# Designing a minibinder for a periplasmic heavy metal sensor

The target is a periplasmic heavy metal sensor from a Candidatus Aminicenantes bacterium.

Target sequence: MTRILELTDEQTAKIYPLVTRIEKEKMEINQRIRKEMREIRLILKNEEPDQSELKDKIDSIKKFRSLLRIKDEELENQLEKNLTLIQRAKYLMFAASFYRDLREKLERARMAGGRIRQKK

Starting binder sequence: SLDELEDQLDDIEAEYIMASLELFYLEAEKRATKSKKKIKELSKQIDKARSELDKLEKQIRELVAQIAEEMEKEEEEEEQ

The two are predicted to dock like this:
């Protein structure tokens, strides 16, 4: 079995503190975005939604999304400093598959625990 | 409310993803190190991380069940 598309354990351990720090910061920013989205949903339930409040929440989300882009750029720059081009490509493949597999697992858990809403 | 339960589930799932990532990296570090002292320390951290993931999985199942109950309750109230 070929591991052409995977980082070695040594390469993985090398980037661990960097990746986990940045991903934790992004998780916290995403939590703030979800809070703002919930507040927008509540404002929109009013008969005459307050447009000034909506604008403030939309502006906050735009700011948080800009911070996410900054964190993505920071990660990219740090990977460039620590990994070769091929190793960076392997990291991208790992990250995409790792998060996809976790999201699929979590979706199955949602379906197994209640009435199934099938998505086709 | 249903919205609050779904927000809580989103937060717990994000924690699960982050904990899964940290476990993956701890396991890689353990495979890469030769120090018996460090291996023992990492094994303890790995065991703790796996226990945390089990706890988060249980919380996810509980929230999914609560969401299902709340959906049925809200449907009954709308009919009345």
């Amino acid at each position: 079995m070929t591991r052409i598309l995977e980082l070695t354990d040594e390469q993985t351990a090398k980037i661990y503190p960097l990746v986990t720090r940045i991903e934790k910061e992004k998780m916290e920013i995403n939590q703030r975005i979800r809070k703002e989205m919930r507040e927008i949903r509540l404002i929109l339930k009013n008969e005459e939604p307050d447009q000034s409040e909506l604008k403030d929440k939309i502006d906050s989300i735009k700011k948080f999304r800009s911070l996410l882009r900054i964190k993505d750029e920071e990660l990219e720059n740090q990977l460039e400093k620590n990994l070769t081009l091929i190793q960076r490509a392997k990291y991208l493949m790992f990250a995409a598959s790792f998060y996809r597999d976790l999201r699929e697992k979590l979706e199955r858990a949602r379906m197994a625990g209640g009435r199934i809403r099938q998505k086709k | 409310s249903l919205d609050e339960l779904e927000d809580q589930l989103d937060d717990i799932e994000a924690e699960y993803i982050m904990a899964s990532l940290e476990l993956f990296y701890l396991e890689a570090e353990k495979r890469a190190t030769k120090s018996k002292k460090k291996i023992k320390e990492l094994s303890k951290q790995i065991d703790k991380a796996r226990s945390e993931l089990d706890k988060l999985e249980k919380q996810i199942r509980e929230l999914v069940a609560q969401i299902a109950e709340e959906m049925e309750k809200e449907e009954e109230e709308e009919e009345q």

Nothing here is measured in a laboratory: every structure and outcome is a computed prediction.

## Along the binder's first helix

Round 1 changes M to L at position 18, S to A at position 20 and Y to F at position 25. Predicted target engagement falls relative to the template, the best design so far. Binder Y25 lies against target T12, Y16, V19 and T20, whereas F25 retains only Y16, and binder L18 loses target T20. This thinner packing may explain the loss. Only improvements are carried forward, so the template stands.

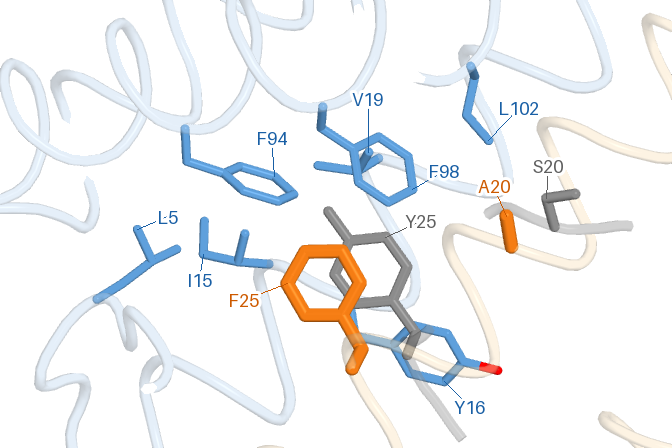
Y to F at position 25 and S to A at position 20 near target Y16 and L102, with old side chains gray, new ones orange and target residues blue. The close-ups each come from a single predicted structure, whose polar contacts are dashed; the text follows the consensus of the predictions, so the two can differ.

In round 2, changing Y to D at position 16, F to Y at position 24 and E to Y at position 57 is predicted to be a large setback. Binder D16 forms a salt bridge with target K105 but leaves L106, and binder Y24 loses target F98. Position 57 trades its salt bridge to target K105 for contact with A109. Reduced hydrophobic coverage is a plausible cause.

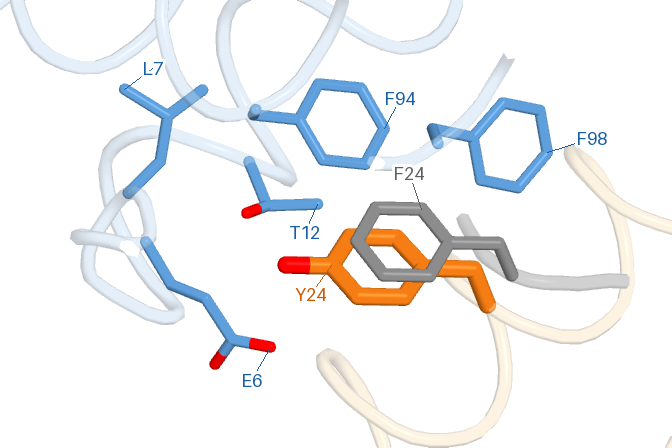
F to Y at position 24, near target T12, F94 and F98.

Round 3 changes S to H at position 1, E to D at position 13 and A to D at position 32. In this model, the design appears far worse at binding. Binder D13 keeps the salt bridge to target R110, and binder H1 makes no lasting contact. Binder D32, however, approaches the similarly charged target D9, and repulsion may contribute to the accompanying shift in pose.

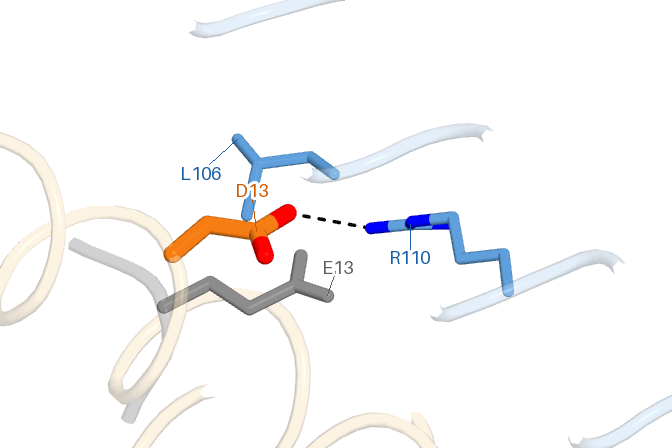
E to D at position 13, near target L106 and R110.

Round 4 changes E to K at position 4, Y to F at position 25 and R to E at position 31. Computed engagement is reduced. Binder F25 again touches only target Y16, while the charge reversal at 31 removes a salt bridge to target D9. The pose shifts, and either loss could be responsible.

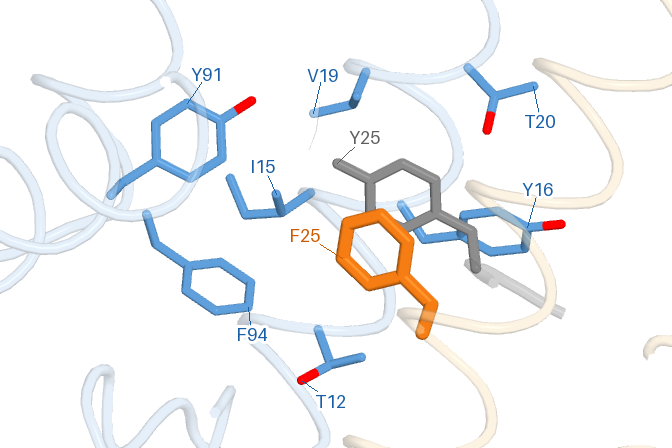
Y to F at position 25, near target T12, Y16 and V19.

## Across both binder helices

In round 5, changing A to N at position 14, E to I at position 57 and R to I at position 61 is a predicted improvement. Binder N14 stays against target M27. Both isoleucines reach target A109, and binder I61 also meets target A112. These alanines offer a nonpolar surface that may suit the second helix, although no mutation is tested alone. All three enter the template.

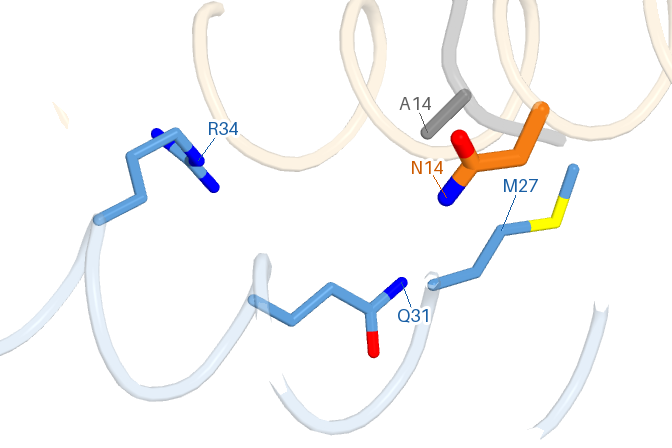
A to N at position 14, near target M27, Q31 and R34.

Round 6 changes I to R at position 17, L to K at position 21 and Y to E at position 25. The modelled binder appears to bind less well. It adopts a different pose, with R17 pairing with target E28 and positions 21 and 25 disengaged. Charges probably suit the nonpolar surfaces of target M27, F98 and L102 poorly.

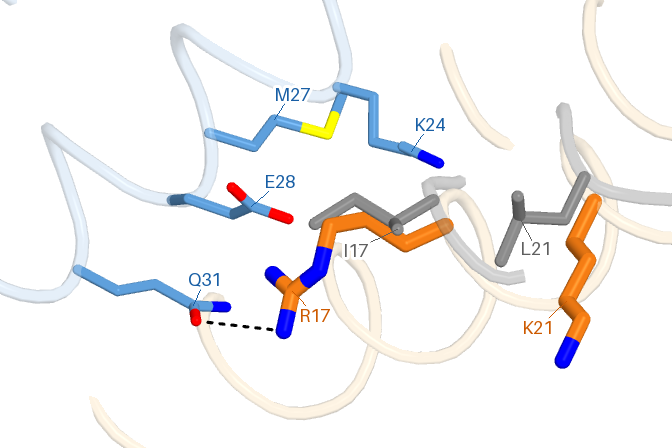
I to R at position 17 and L to K at position 21, with target K24, E28 and Q31 and the old binder superimposed on the new pose.

Round 7 changes I to R at position 61 and V to T at position 64. Predicted engagement is comparable to the template's. Binder R61 still rests on target A109 and A112, and binder T64 on target R110 and G113. Arginine's long carbon stem may stand in for isoleucine, while threonine resembles valine in shape.

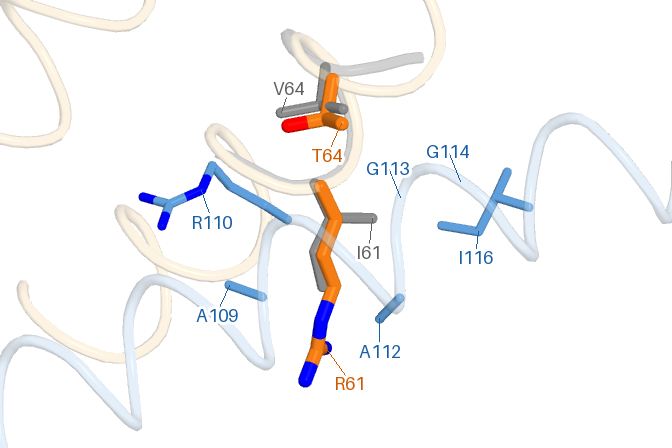
I to R at position 61 and V to T at position 64, near target A109, A112 and G113.

In round 8, changing E to M at position 13 and I to V at position 60 is expected to be a major setback. Binder V60 keeps contact with target A109. Binder M13 lies against target L106 and R110 but cannot form glutamate's salt bridge to that arginine, which seems the likelier cost.

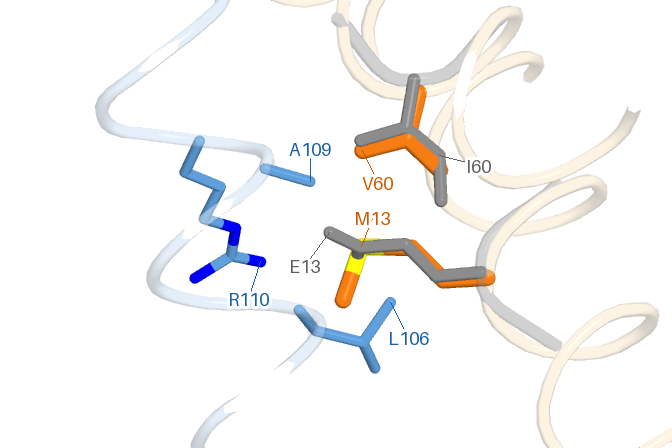
E to M at position 13 and I to V at position 60, near target L106, A109 and R110.

Round 9 changes D to Q at position 3 and D to W at position 10. In this model, binding appears no better or worse. Binder Q3 stays against target R38, while binder W10 spreads over target M27, N30, Q31 and R34. That packing may offset its lost hydrogen bond and salt bridge.

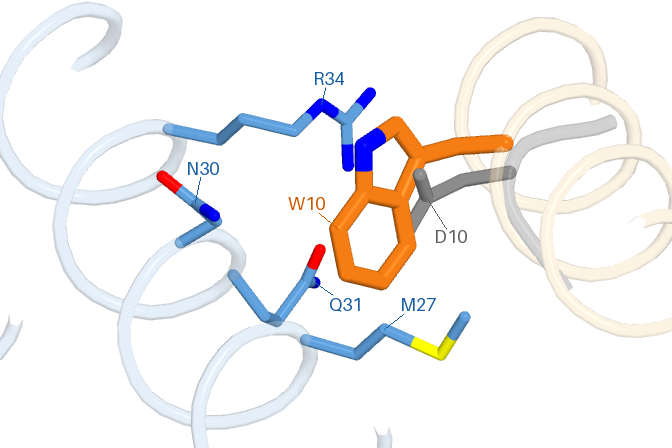
D to W at position 10, near target M27, N30, Q31 and R34.

## Around the target's aromatic residues and leucines

Round 10 changes E to W at position 13, Y to L at position 16 and L to F at position 21. Predicted engagement drops sharply. The binder cannot be placed reliably, so no new contacts explain the result, although tryptophan cannot preserve the salt bridge to target R110.

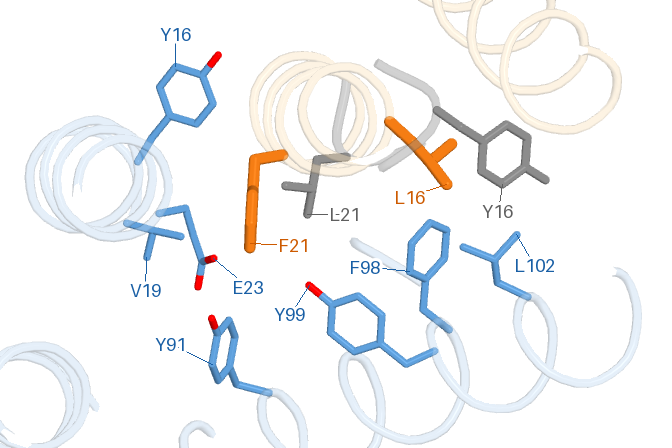
L to F at position 21 and Y to L at position 16, with target E23, F98 and L102.

In round 11, changing D to T at position 10, F to A at position 24 and Y to F at position 25 is a computed improvement, and all three are kept. Binder T10 touches target R34 without the former salt bridge. Binder A24 meets target F94 and F98, and position 25 extends from target Y16 to L7, I15 and V19 as well. Unlike in rounds 1 and 4, binder F25 has a small neighbor at 24, which may let it settle in.

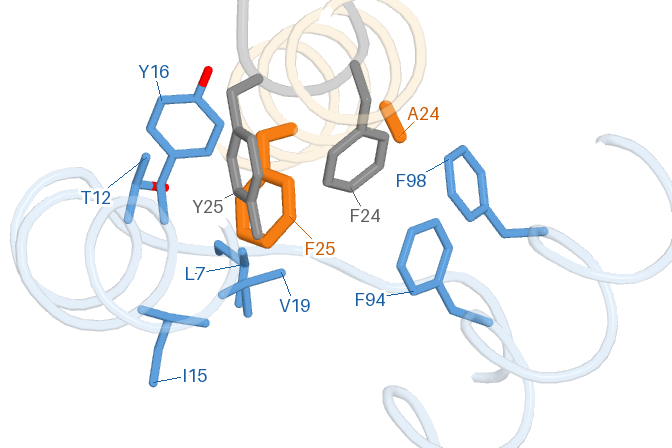
Y to F at position 25 and F to A at position 24, near target I15, Y16, F94 and F98.

Round 12 changes D to E at position 7, L to A at position 21 and A to V at position 28. The modelled design appears much worse at binding. Binder E7 keeps the salt bridge to target R38, and position 28 moves from target L5 and L7 to T12. Binder L21 spans target V19, E23 and F98, but alanine only grazes F98, probably leaving a gap.

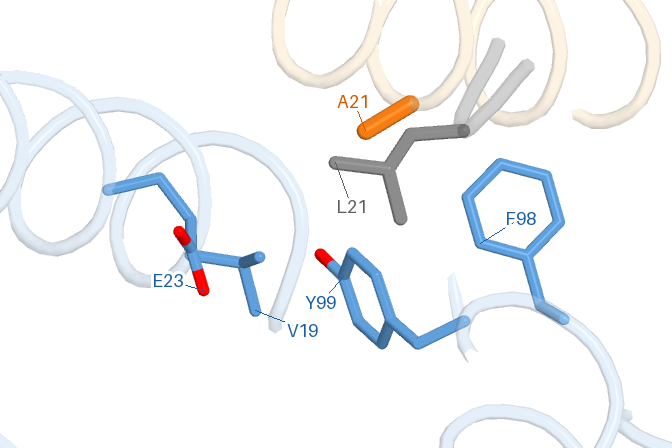
L to A at position 21, near target V19, E23 and F98.

Round 13 changes Y to W at position 16 and A to L at position 68. Expected engagement declines. Binder W16 adds target K105 to L102 and L106, and binder L68 stays against target R117. These local contacts do not explain the decline, though binder D3 loses its hydrogen bond and salt bridge to target R38.

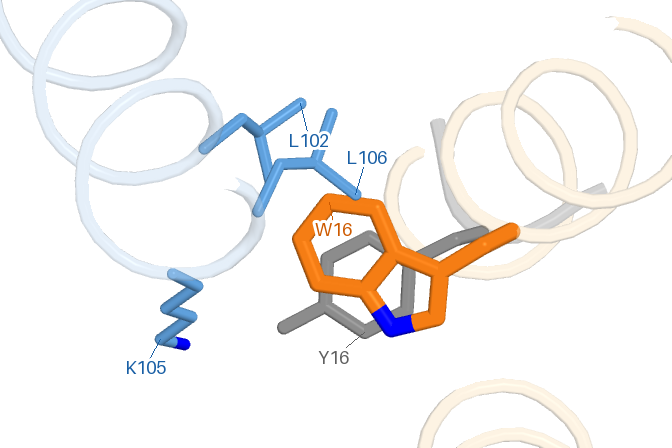
Y to W at position 16, near target L102, K105 and L106.

## From the target's arginines to its N-terminal loop

In round 14, changing L to Q at position 9, N to L at position 14 and A to W at position 68 is predicted to be a severe setback. The pose shifts: position 14 leaves target M27 for E23 and K24, binder W68 adds target G114, and binder D3 loses contacts with target R38 and R41. Added bulk may be displacing the helices.

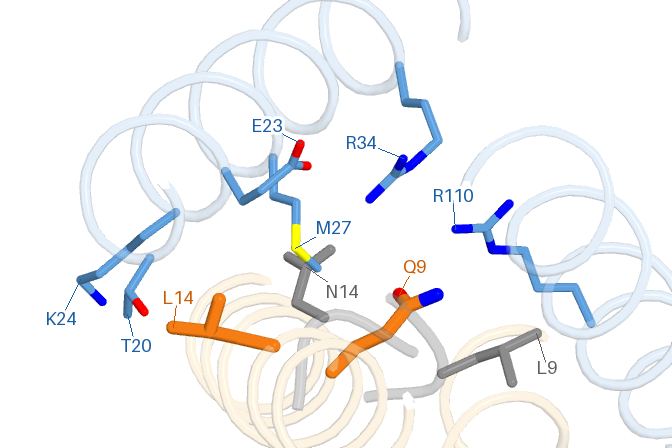
N to L at position 14 and L to Q at position 9, near target E23, K24, M27 and R110.

Round 15 changes L to R at position 9 and V to S at position 64. In this model, binding appears better, and both join the template. Binder R9 rests against target R110 despite their like charges, and binder S64 keeps target R110 and G113. Binder Y16 and I57 gain target K105, and binder I17 gains target L106, so the benefit may be indirect.

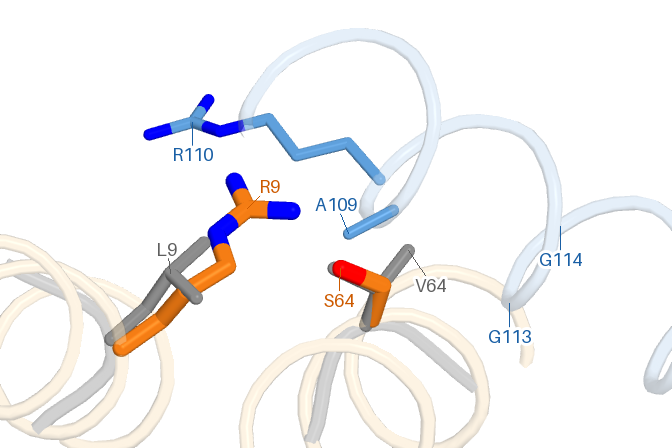
V to S at position 64 and L to R at position 9, near target R110 and G113.

Round 16 changes T to D at position 10, S to A at position 20 and R to H at position 31. Computed engagement is about level with the template's. Binder D10 gains salt bridges to target R34 and R110, and binder A20 keeps target F98. Position 31 exchanges a hydrogen bond to the backbone of target L5 for contact with I4. Gains and losses may cancel.

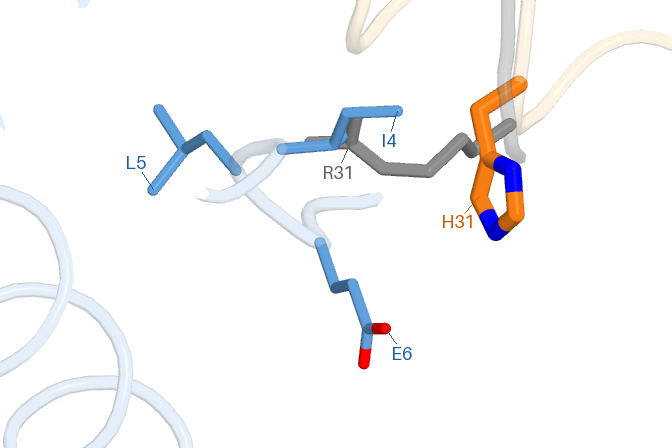
R to H at position 31, near target I4, L5 and E6.

In round 17, changing E to Y at position 6, I to V at position 17 and A to I at position 28 is predicted to be a wash. Binder Y6 finds no stable partner. Binder V17 trades target L106 for E23, and binder I28 adds target L7, apparently leaving similar packing overall.

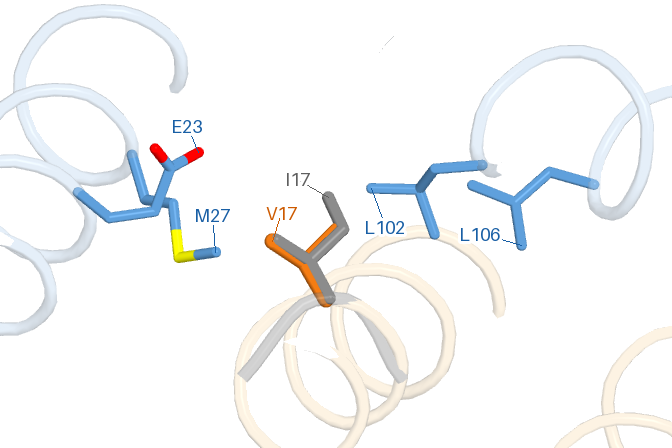
I to V at position 17, near target E23, M27, L102 and L106.

## What this target wants from a binder

The best design combines the mutations of rounds 5, 11 and 15. Its interface is confidently modelled, and it is predicted to engage the target far better than the starting binder.

Final sequence: SLDELEDQRTDIENEYIMASLELAFLEAEKRATKSKKKIKELSKQIDKARSELDKLIKQIIELSAQIAEEMEKEEEEEEQ

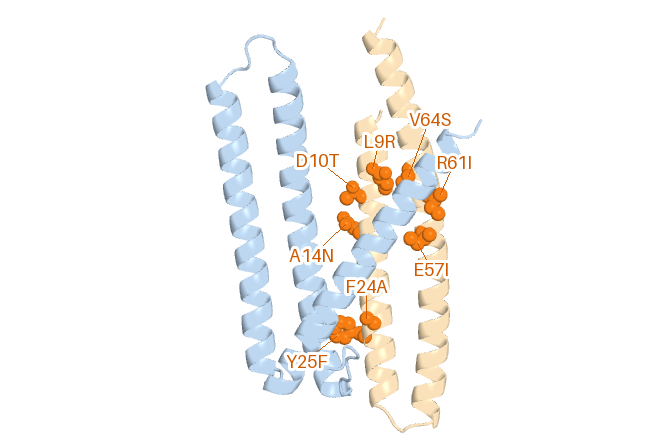
The final complex, with the target pale blue, the binder pale orange and side chains that differ from the start as orange spheres.

The predictions favor a hydrophobic face on the binder's first helix: Y16 against target L102 and L106, isoleucine or valine at 17 against target M27, and L21 against target V19 and F98. Binder F25 fares well beside a small A24.

Around this face, they favor binder E13 paired with target R110. Binder D3 and D7 supply further salt bridges to target R38, although acids at 3 and 10 appear replaceable. On the second helix, the best design sets I57, I60 and I61 along target K105, A109 and A112, and a small S64 against target G113.

Because mutations come in groups, individual preferences remain inferences. The predictions argue against charging the hydrophobic face, replacing binder E13, Y16 or L21, adding bulk at 68, and placing acids at 31 or 32 near target D9.